The target is an archaeal DUF2283 domain-containing protein.

Target sequence: MKIEYDSDVDAAYIYLDESPQARAEKTIELNENIIVDFDKNGKLIGIEILSASKVLRDKSTLSTKAISA

Starting nanobody (VHH) sequence: EVQLVESGGGLVRAGGSLRLSCAASLRSRIYRPDAMGWFRQDPGKEREFVAAISWDDGSTSYPDSVKGRFTISKDNARNAVYLQMNNLKPEDTAVYYCAVILKMRRRDYYKDYWGQGTQVTVSS

The predicted pose of the binder on its target:
């Protein structure tokens, strides 16, 4: 499971399908900070998280990916 | 995970042609390309805008110094742009830099990234 994190805007993306061919066909906003992507077959391919440092319970996953600079 | 890979530079005689290529190695679901383009810079001079193309509608922009001689095009599938340079002149000699403007999917927020540059030399 891969996590993309941009510390400049505090936004993360959790990849549940890391395939470059995976395309979001349906996107559902659970709330203002959590957006969920599904492919054409209804499979969950990823989760976008805004304000990630405030929304995530365990911040250790963000610290390992925060070295973007 | 953003890298820009430029190619196609080199030495050419005046009146000749070169085609530059730039591919953005972008693996992000947070960001998408908004525009890509080319800039150039001679030593001791300010960086000069050369060409840009919008990712949405494909509209292009050029300064008068290259209009009619240079053509920018894109390949959306590869996140790539190409610069066709015709009727080259010695004053076109410069390091040419590719740039990409990324837009955040869910916010009105932009980032730009720049390539390392490729040398174009036009001899008389």

All structures and binding effects here were computed, not measured.

Round 1 made the binder substitutions I30V and Y31K in CDR1, which were predicted to leave it binding far less tightly than the starting design. I30 had nestled against target E4, A11, A12 and Y13, while Y31 lay against target D6 and hydrogen-bonded to it. The variant had no reliable pose, so lost packing from the shorter valine and the missing ring is only an inference. The starting design remained the current lead.

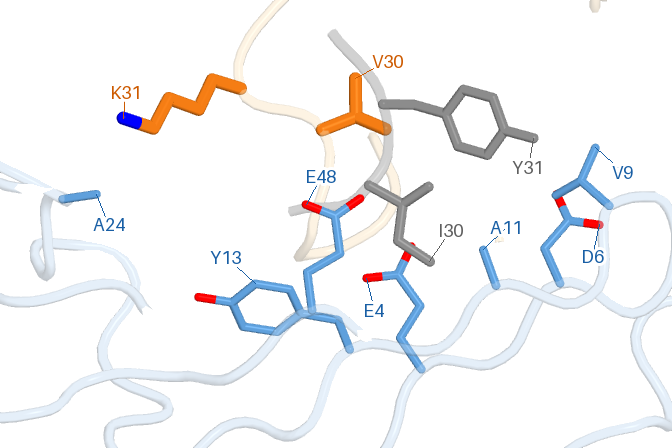
I30V and Y31K laid onto the earlier pose near target E4, D6 and Y13, with old side chains gray, new ones orange and target residues blue. Each close-up shows one of several predicted models, with close polar atoms joined by dashes; the text counts only contacts that most of the models share.

Following Y31R and the CDR3 substitution R105H in round 2, the target was expected to be bound far worse than by the current lead. Binder R105 had formed salt bridges with target D37 and E48, which a shorter, mostly neutral histidine would struggle to keep. No dependable complex emerged, and losing the tyrosine beside target D6 may have mattered as much.

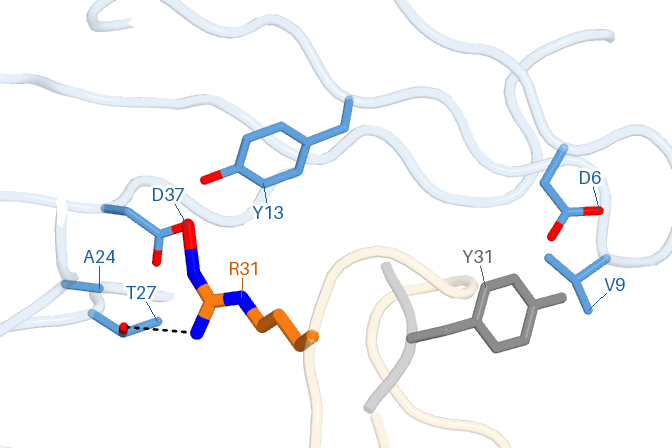
Y31R, with target D6, V9 and Y13.

With R29F and R106H in round 3, predicted affinity decreased relative to the current lead. Binder R29 had rested on target Y13 and Y15 and hydrogen-bonded to the backbone of target D17 and I45, while binder R106 lay against target I35, E48 and L50. The new contacts were uncertain, but a phenylalanine side chain cannot donate such hydrogen bonds.

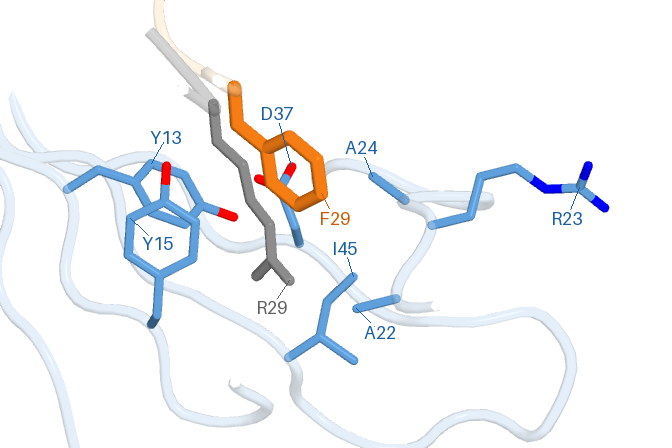
R29F, with target Y13, Y15 and I45.

Swapped into the current lead in round 4, R107E and Y109F impaired modelled binding. In CDR3, R107 had hydrogen-bonded to the backbone of target V9, and Y109 had leaned on the same valine. The variant could not be placed with confidence. Plausibly, glutamate removed a donor and brought negative charge to an acidic loop, though the lost tyrosine hydroxyl could also have contributed.

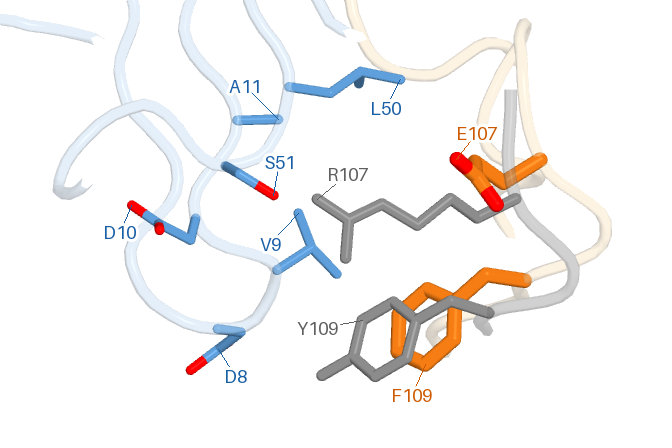
R107E and Y109F, with target D8, V9 and D10.

The round 5 variant, M104A with R107H, gave a predicted affinity gain. Alanine gave up most of methionine's contact with target V9, but H107 kept the hydrogen bond to that valine's backbone and also packed against it, perhaps taking over the methionine's role. Binder I30 gained contact with target D6, and binder Y109 replaced K111 in packing against target D8. Both substitutions were carried forward.

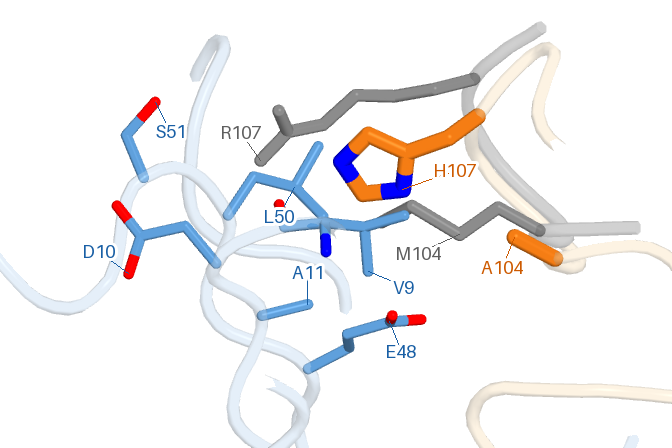
M104A and R107H, with target V9, D10 and A11.

In round 6, R27M and R106H were predicted to leave the binder holding the target more tightly than the current lead did. Binder position 27, in CDR1, only grazed the target before and after. In the current lead, R106 had touched target I35 and E48 and formed salt bridges with target D37 and E48. H106 instead sat against target I35 and L50 and hydrogen-bonded to E48, so a ring may suit this partly hydrophobic patch.

Meanwhile, binder R29 lost a backbone hydrogen bond to target E4, and binder I30 lost contact with target D6 and A12, so the contacts did not fully explain the gain. Both substitutions joined the current lead. This also suggested that R29F had been the likelier problem in round 3.

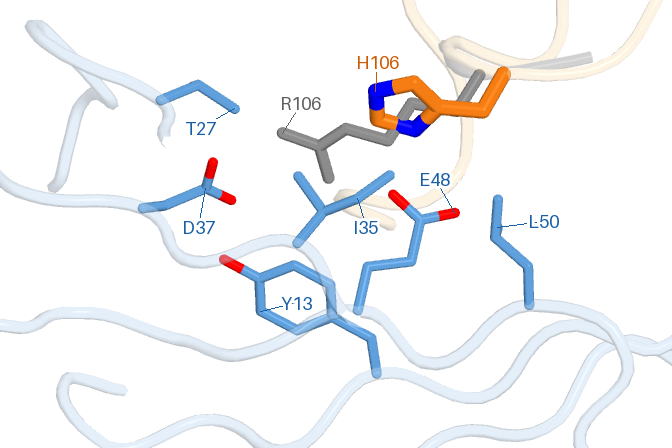
R106H, with target I35, D37, E48 and L50.

After S28Y and I30K in round 7, the target was expected to be bound much more weakly than by the current lead. Binder S28 had hydrogen-bonded to target E4, and binder I30 had fitted against target E4, A11 and Y13. There was no trustworthy pose, but tyrosine may have crowded the serine's site, and lysine would have put a charge where a hydrophobic side chain had been.

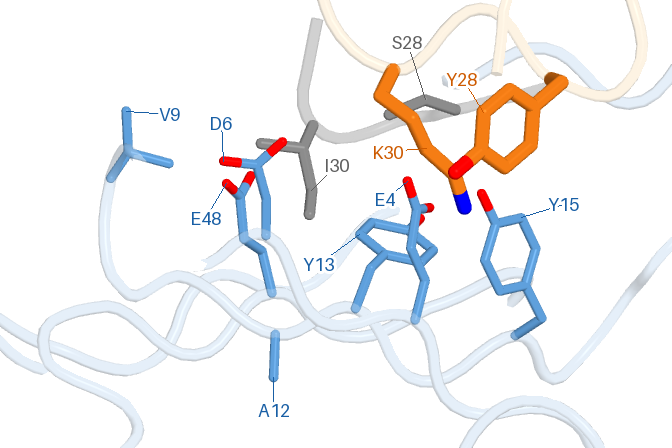
S28Y and I30K laid onto the earlier pose, with target E4, Y13 and Y15.

With S28K and R29E in round 8, computed affinity fell far below that of the current lead. By then, binder R29 was hydrogen-bonding to the backbone of target D17, S19 and I45. Arginine can donate to backbone carbonyls and glutamate cannot, which offers a likely reason. The binding mode was unresolved, however, and the serine that bonded to target E4 was gone too.

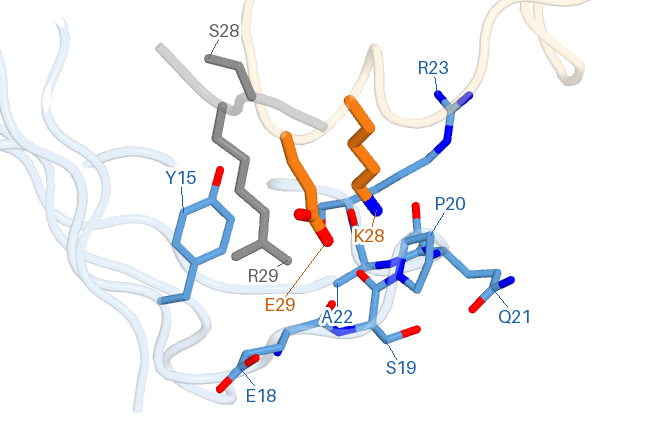
S28K and R29E laid onto the earlier pose, with target Y15, E18 and S19.

Introduced into the current lead in round 9, R29E and I30V severely impaired predicted binding. Again no convincing complex formed. The pair presumably weakened neighboring CDR1 anchors, reversing the charge beside target Y15 and trimming the side chain that met target A11 and Y13.

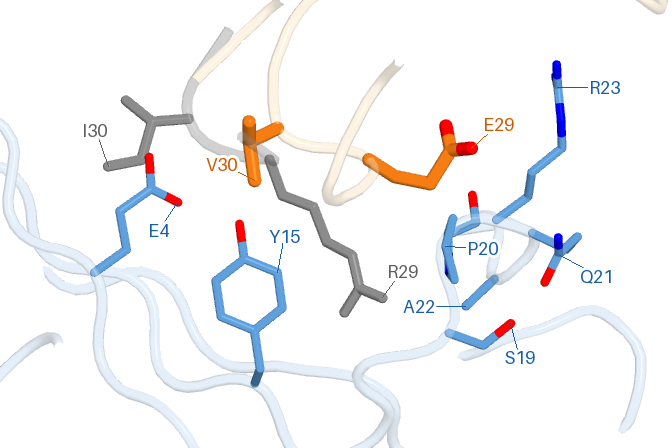
R29E and I30V laid onto the earlier pose, with target E4, Y15 and S19.

The round 10 variant, Y31S with Y109D, showed a large predicted affinity loss against the current lead. Binder Y31 had packed against and hydrogen-bonded to target D6, and binder Y109 had done the same with target D8 while also touching V9. No firm pose was available, but removing both rings and adding a carboxylate near the target's aspartates would plausibly cost packing and add repulsion.

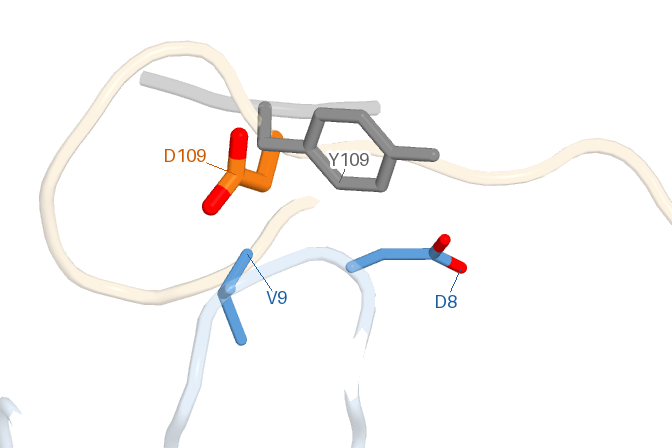
Y109D laid onto the earlier pose, with target D8 and V9.

In round 11, R29H and Y109R were predicted to make binding much looser than in the current lead. Histidine probably lacked the reach to bond with the backbone of target D17, S19 and I45. Arginine at binder position 109 matched target D8 in charge, but may have been a poor replacement for a ring against target V9. The pose was too uncertain to check either idea.

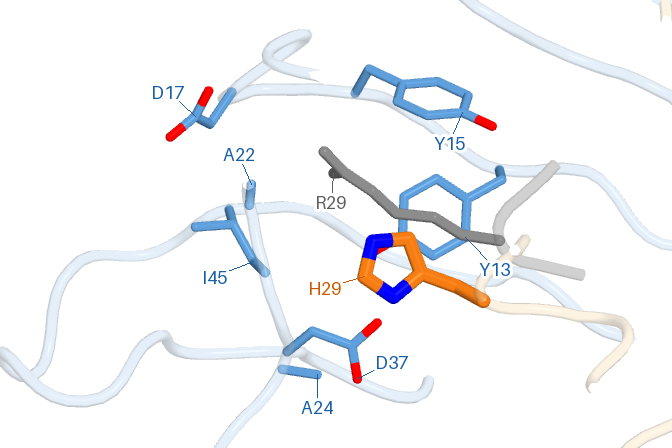
R29H laid onto the earlier pose, with target Y13, Y15, D17 and I45.

Following R29L and K111R in round 12, the target was expected to be bound far worse than by the current lead. Binder L29 still lay on target Y13 and Y15 and kept its main-chain hydrogen bond to Y15, and binder R111 preserved the salt bridges with target D6 and D8. What disappeared were the bonds to the backbone of target D17, S19 and I45, along with binder I30's contact with target E4. That suggested packing alone was not enough at position 29.

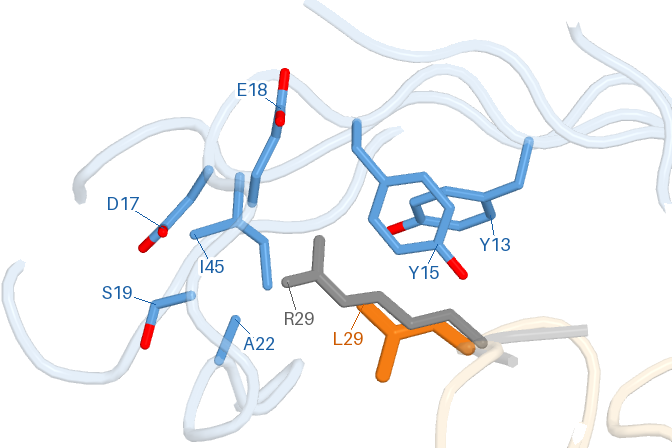
R29L, with target Y13, Y15, D17, S19 and I45.

With M27R and R29I in round 13, modelled affinity dropped steeply relative to the current lead. The restored binder R27 only brushed target Y15. Like leucine, I29 kept the packing on target Y13 and Y15 and the main-chain bond to Y15, but lost arginine's bonds to the target backbone. This again pointed to the guanidinium group, although the reversion at position 27 may have shared the blame.

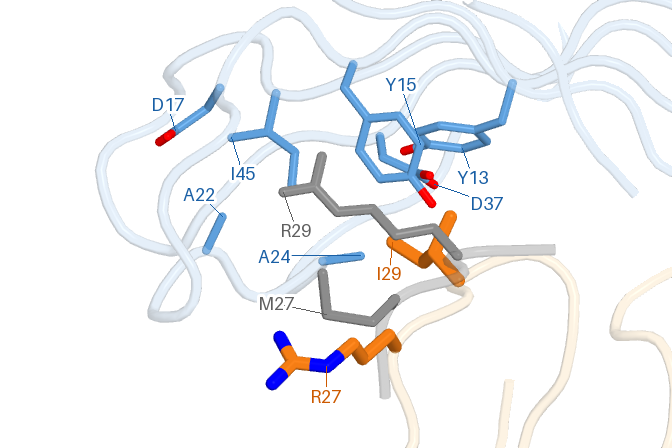
M27R and R29I, with target Y13, Y15, D17 and I45.

Placed in the current lead in round 14, R29K and R105W greatly weakened computed binding. Lysine kept the charge at binder position 29 but lacked arginine's flat array of donors, while tryptophan could not replace the salt bridges to target D37 and E48. With no credible pose and both arginines changed, the cost could not be assigned to either.

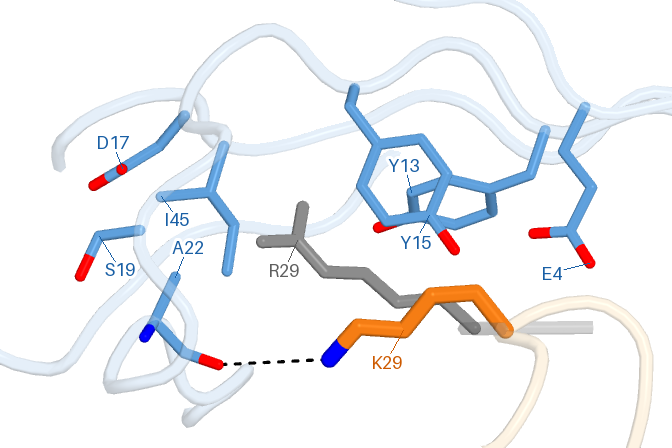
R29K, with target Y15, D17, S19 and I45.

The round 15 variant, I30R with Y31R, brought a large predicted loss of affinity from the current lead. The old side chains had supplied close packing on target E4, D6, A11 and Y13, and the new ones could not be reliably located. Extra positive charge apparently did not make up for that fit, even beside acidic residues.

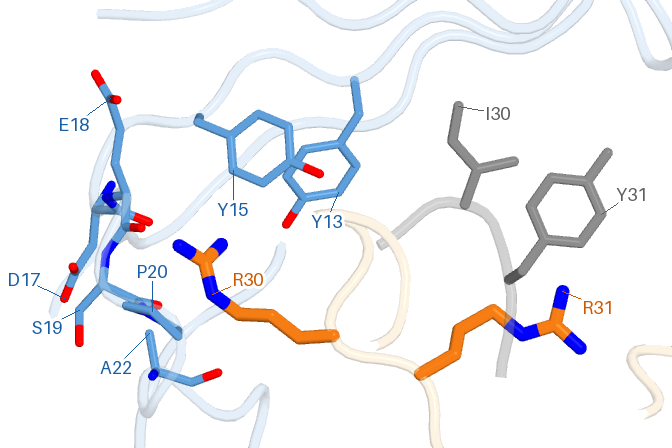
I30R and Y31R laid onto the earlier pose, with target Y13, Y15 and D17.

In round 16, P33I in CDR1 and D112H in CDR3 were predicted to leave the binder attached more tightly than the current lead. Neither position made steady contact with the target before or after. Elsewhere, binder R29 regained its backbone hydrogen bond to target E4, binder I30 added packing on target Y5 and D6, and binder H106 lost its hydrogen bond to target E48.

The benefit was presumably indirect. Replacing proline may have let CDR1 settle better, or removing an aspartate may have eased repulsion from the acidic target. Both substitutions were kept in the current lead.

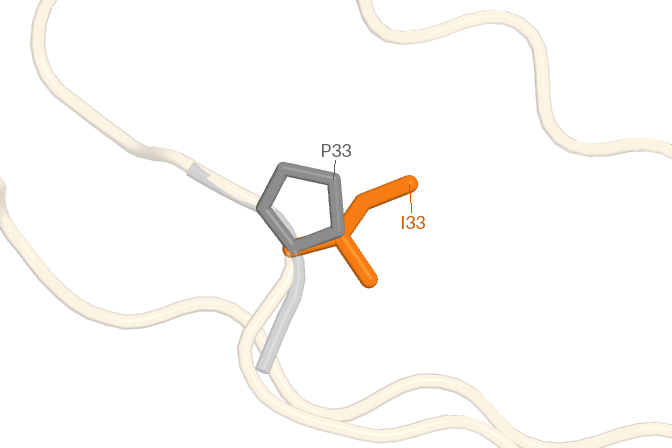
P33I, with no target residue close enough to be drawn.

Following I30L and H106S in round 17, the target was expected to be bound worse than by the current lead. Binder L30 kept target E4, A11, A12 and Y13 and reached E48, but lost Y5 and D6. Binder S106 hydrogen-bonded to target E48 and still touched L50, but lost I35, while binder R105 added packing on target E48. The new contacts apparently did not repay the lost ones, and neither substitution was kept.

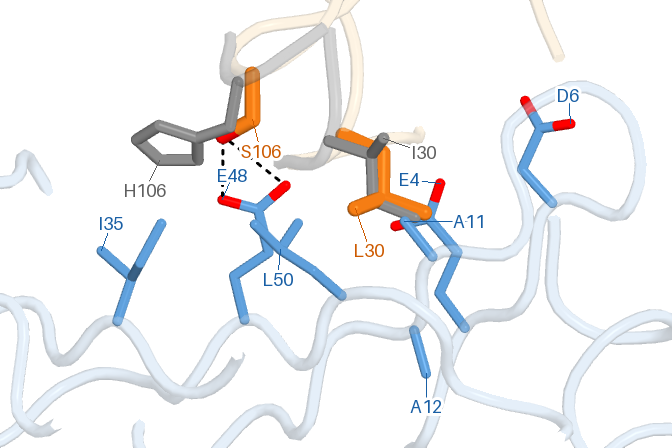
I30L and H106S, with target D6, I35, E48 and L50.

The best design overall came from round 16. It carried R27M, P33I, M104A, R106H, R107H and D112H, had a confidently modelled interface, and was predicted to bind far better than the starting nanobody.

Final sequence: EVQLVESGGGLVRAGGSLRLSCAASLMSRIYRIDAMGWFRQDPGKEREFVAAISWDDGSTSYPDSVKGRFTISKDNARNAVYLQMNNLKPEDTAVYYCAVILKARHHDYYKHYWGQGTQVTVSS

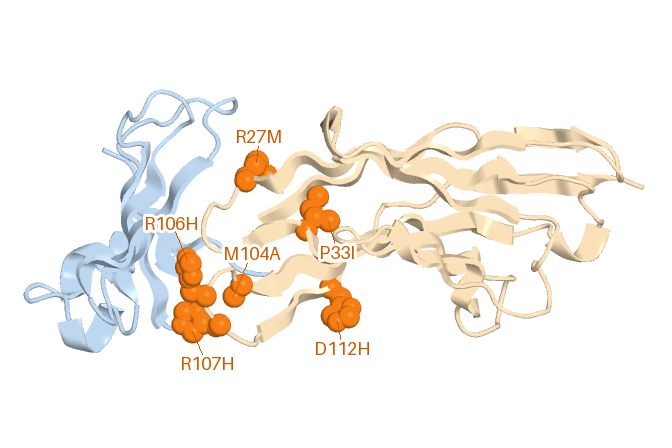
The whole final complex, with the target pale blue, the binder pale orange and side chains that differ from the start as orange spheres.

In CDR1, the predictions favored keeping S28, R29, I30 and Y31. That meant a small hydrogen-bonding residue for target E4, an arginine lying on target Y13 and Y15 while bonding to the target backbone, a branched hydrophobe across the target strands bearing E4 and Y13, and a tyrosine for target D6. Every pair that altered this stretch lowered predicted affinity, with the strongest evidence at R29, although no substitution was tested alone.

In CDR3, they favored positive side chains where salt bridges formed: binder R105 for target D37 and E48, and binder K111 for target D6 and D8. Rings suited the positions between, with binder H106 on target I35 and L50, and binder H107 and Y109 around target V9. The room for change lay at binder positions 106 and 107 and at the peripheral positions 27, 33, 104 and 112. The predictions argued against putting acidic residues at contact positions, trading the packing at binder positions 30 and 31 for positive charge, and replacing binder R29 with a side chain that can only pack.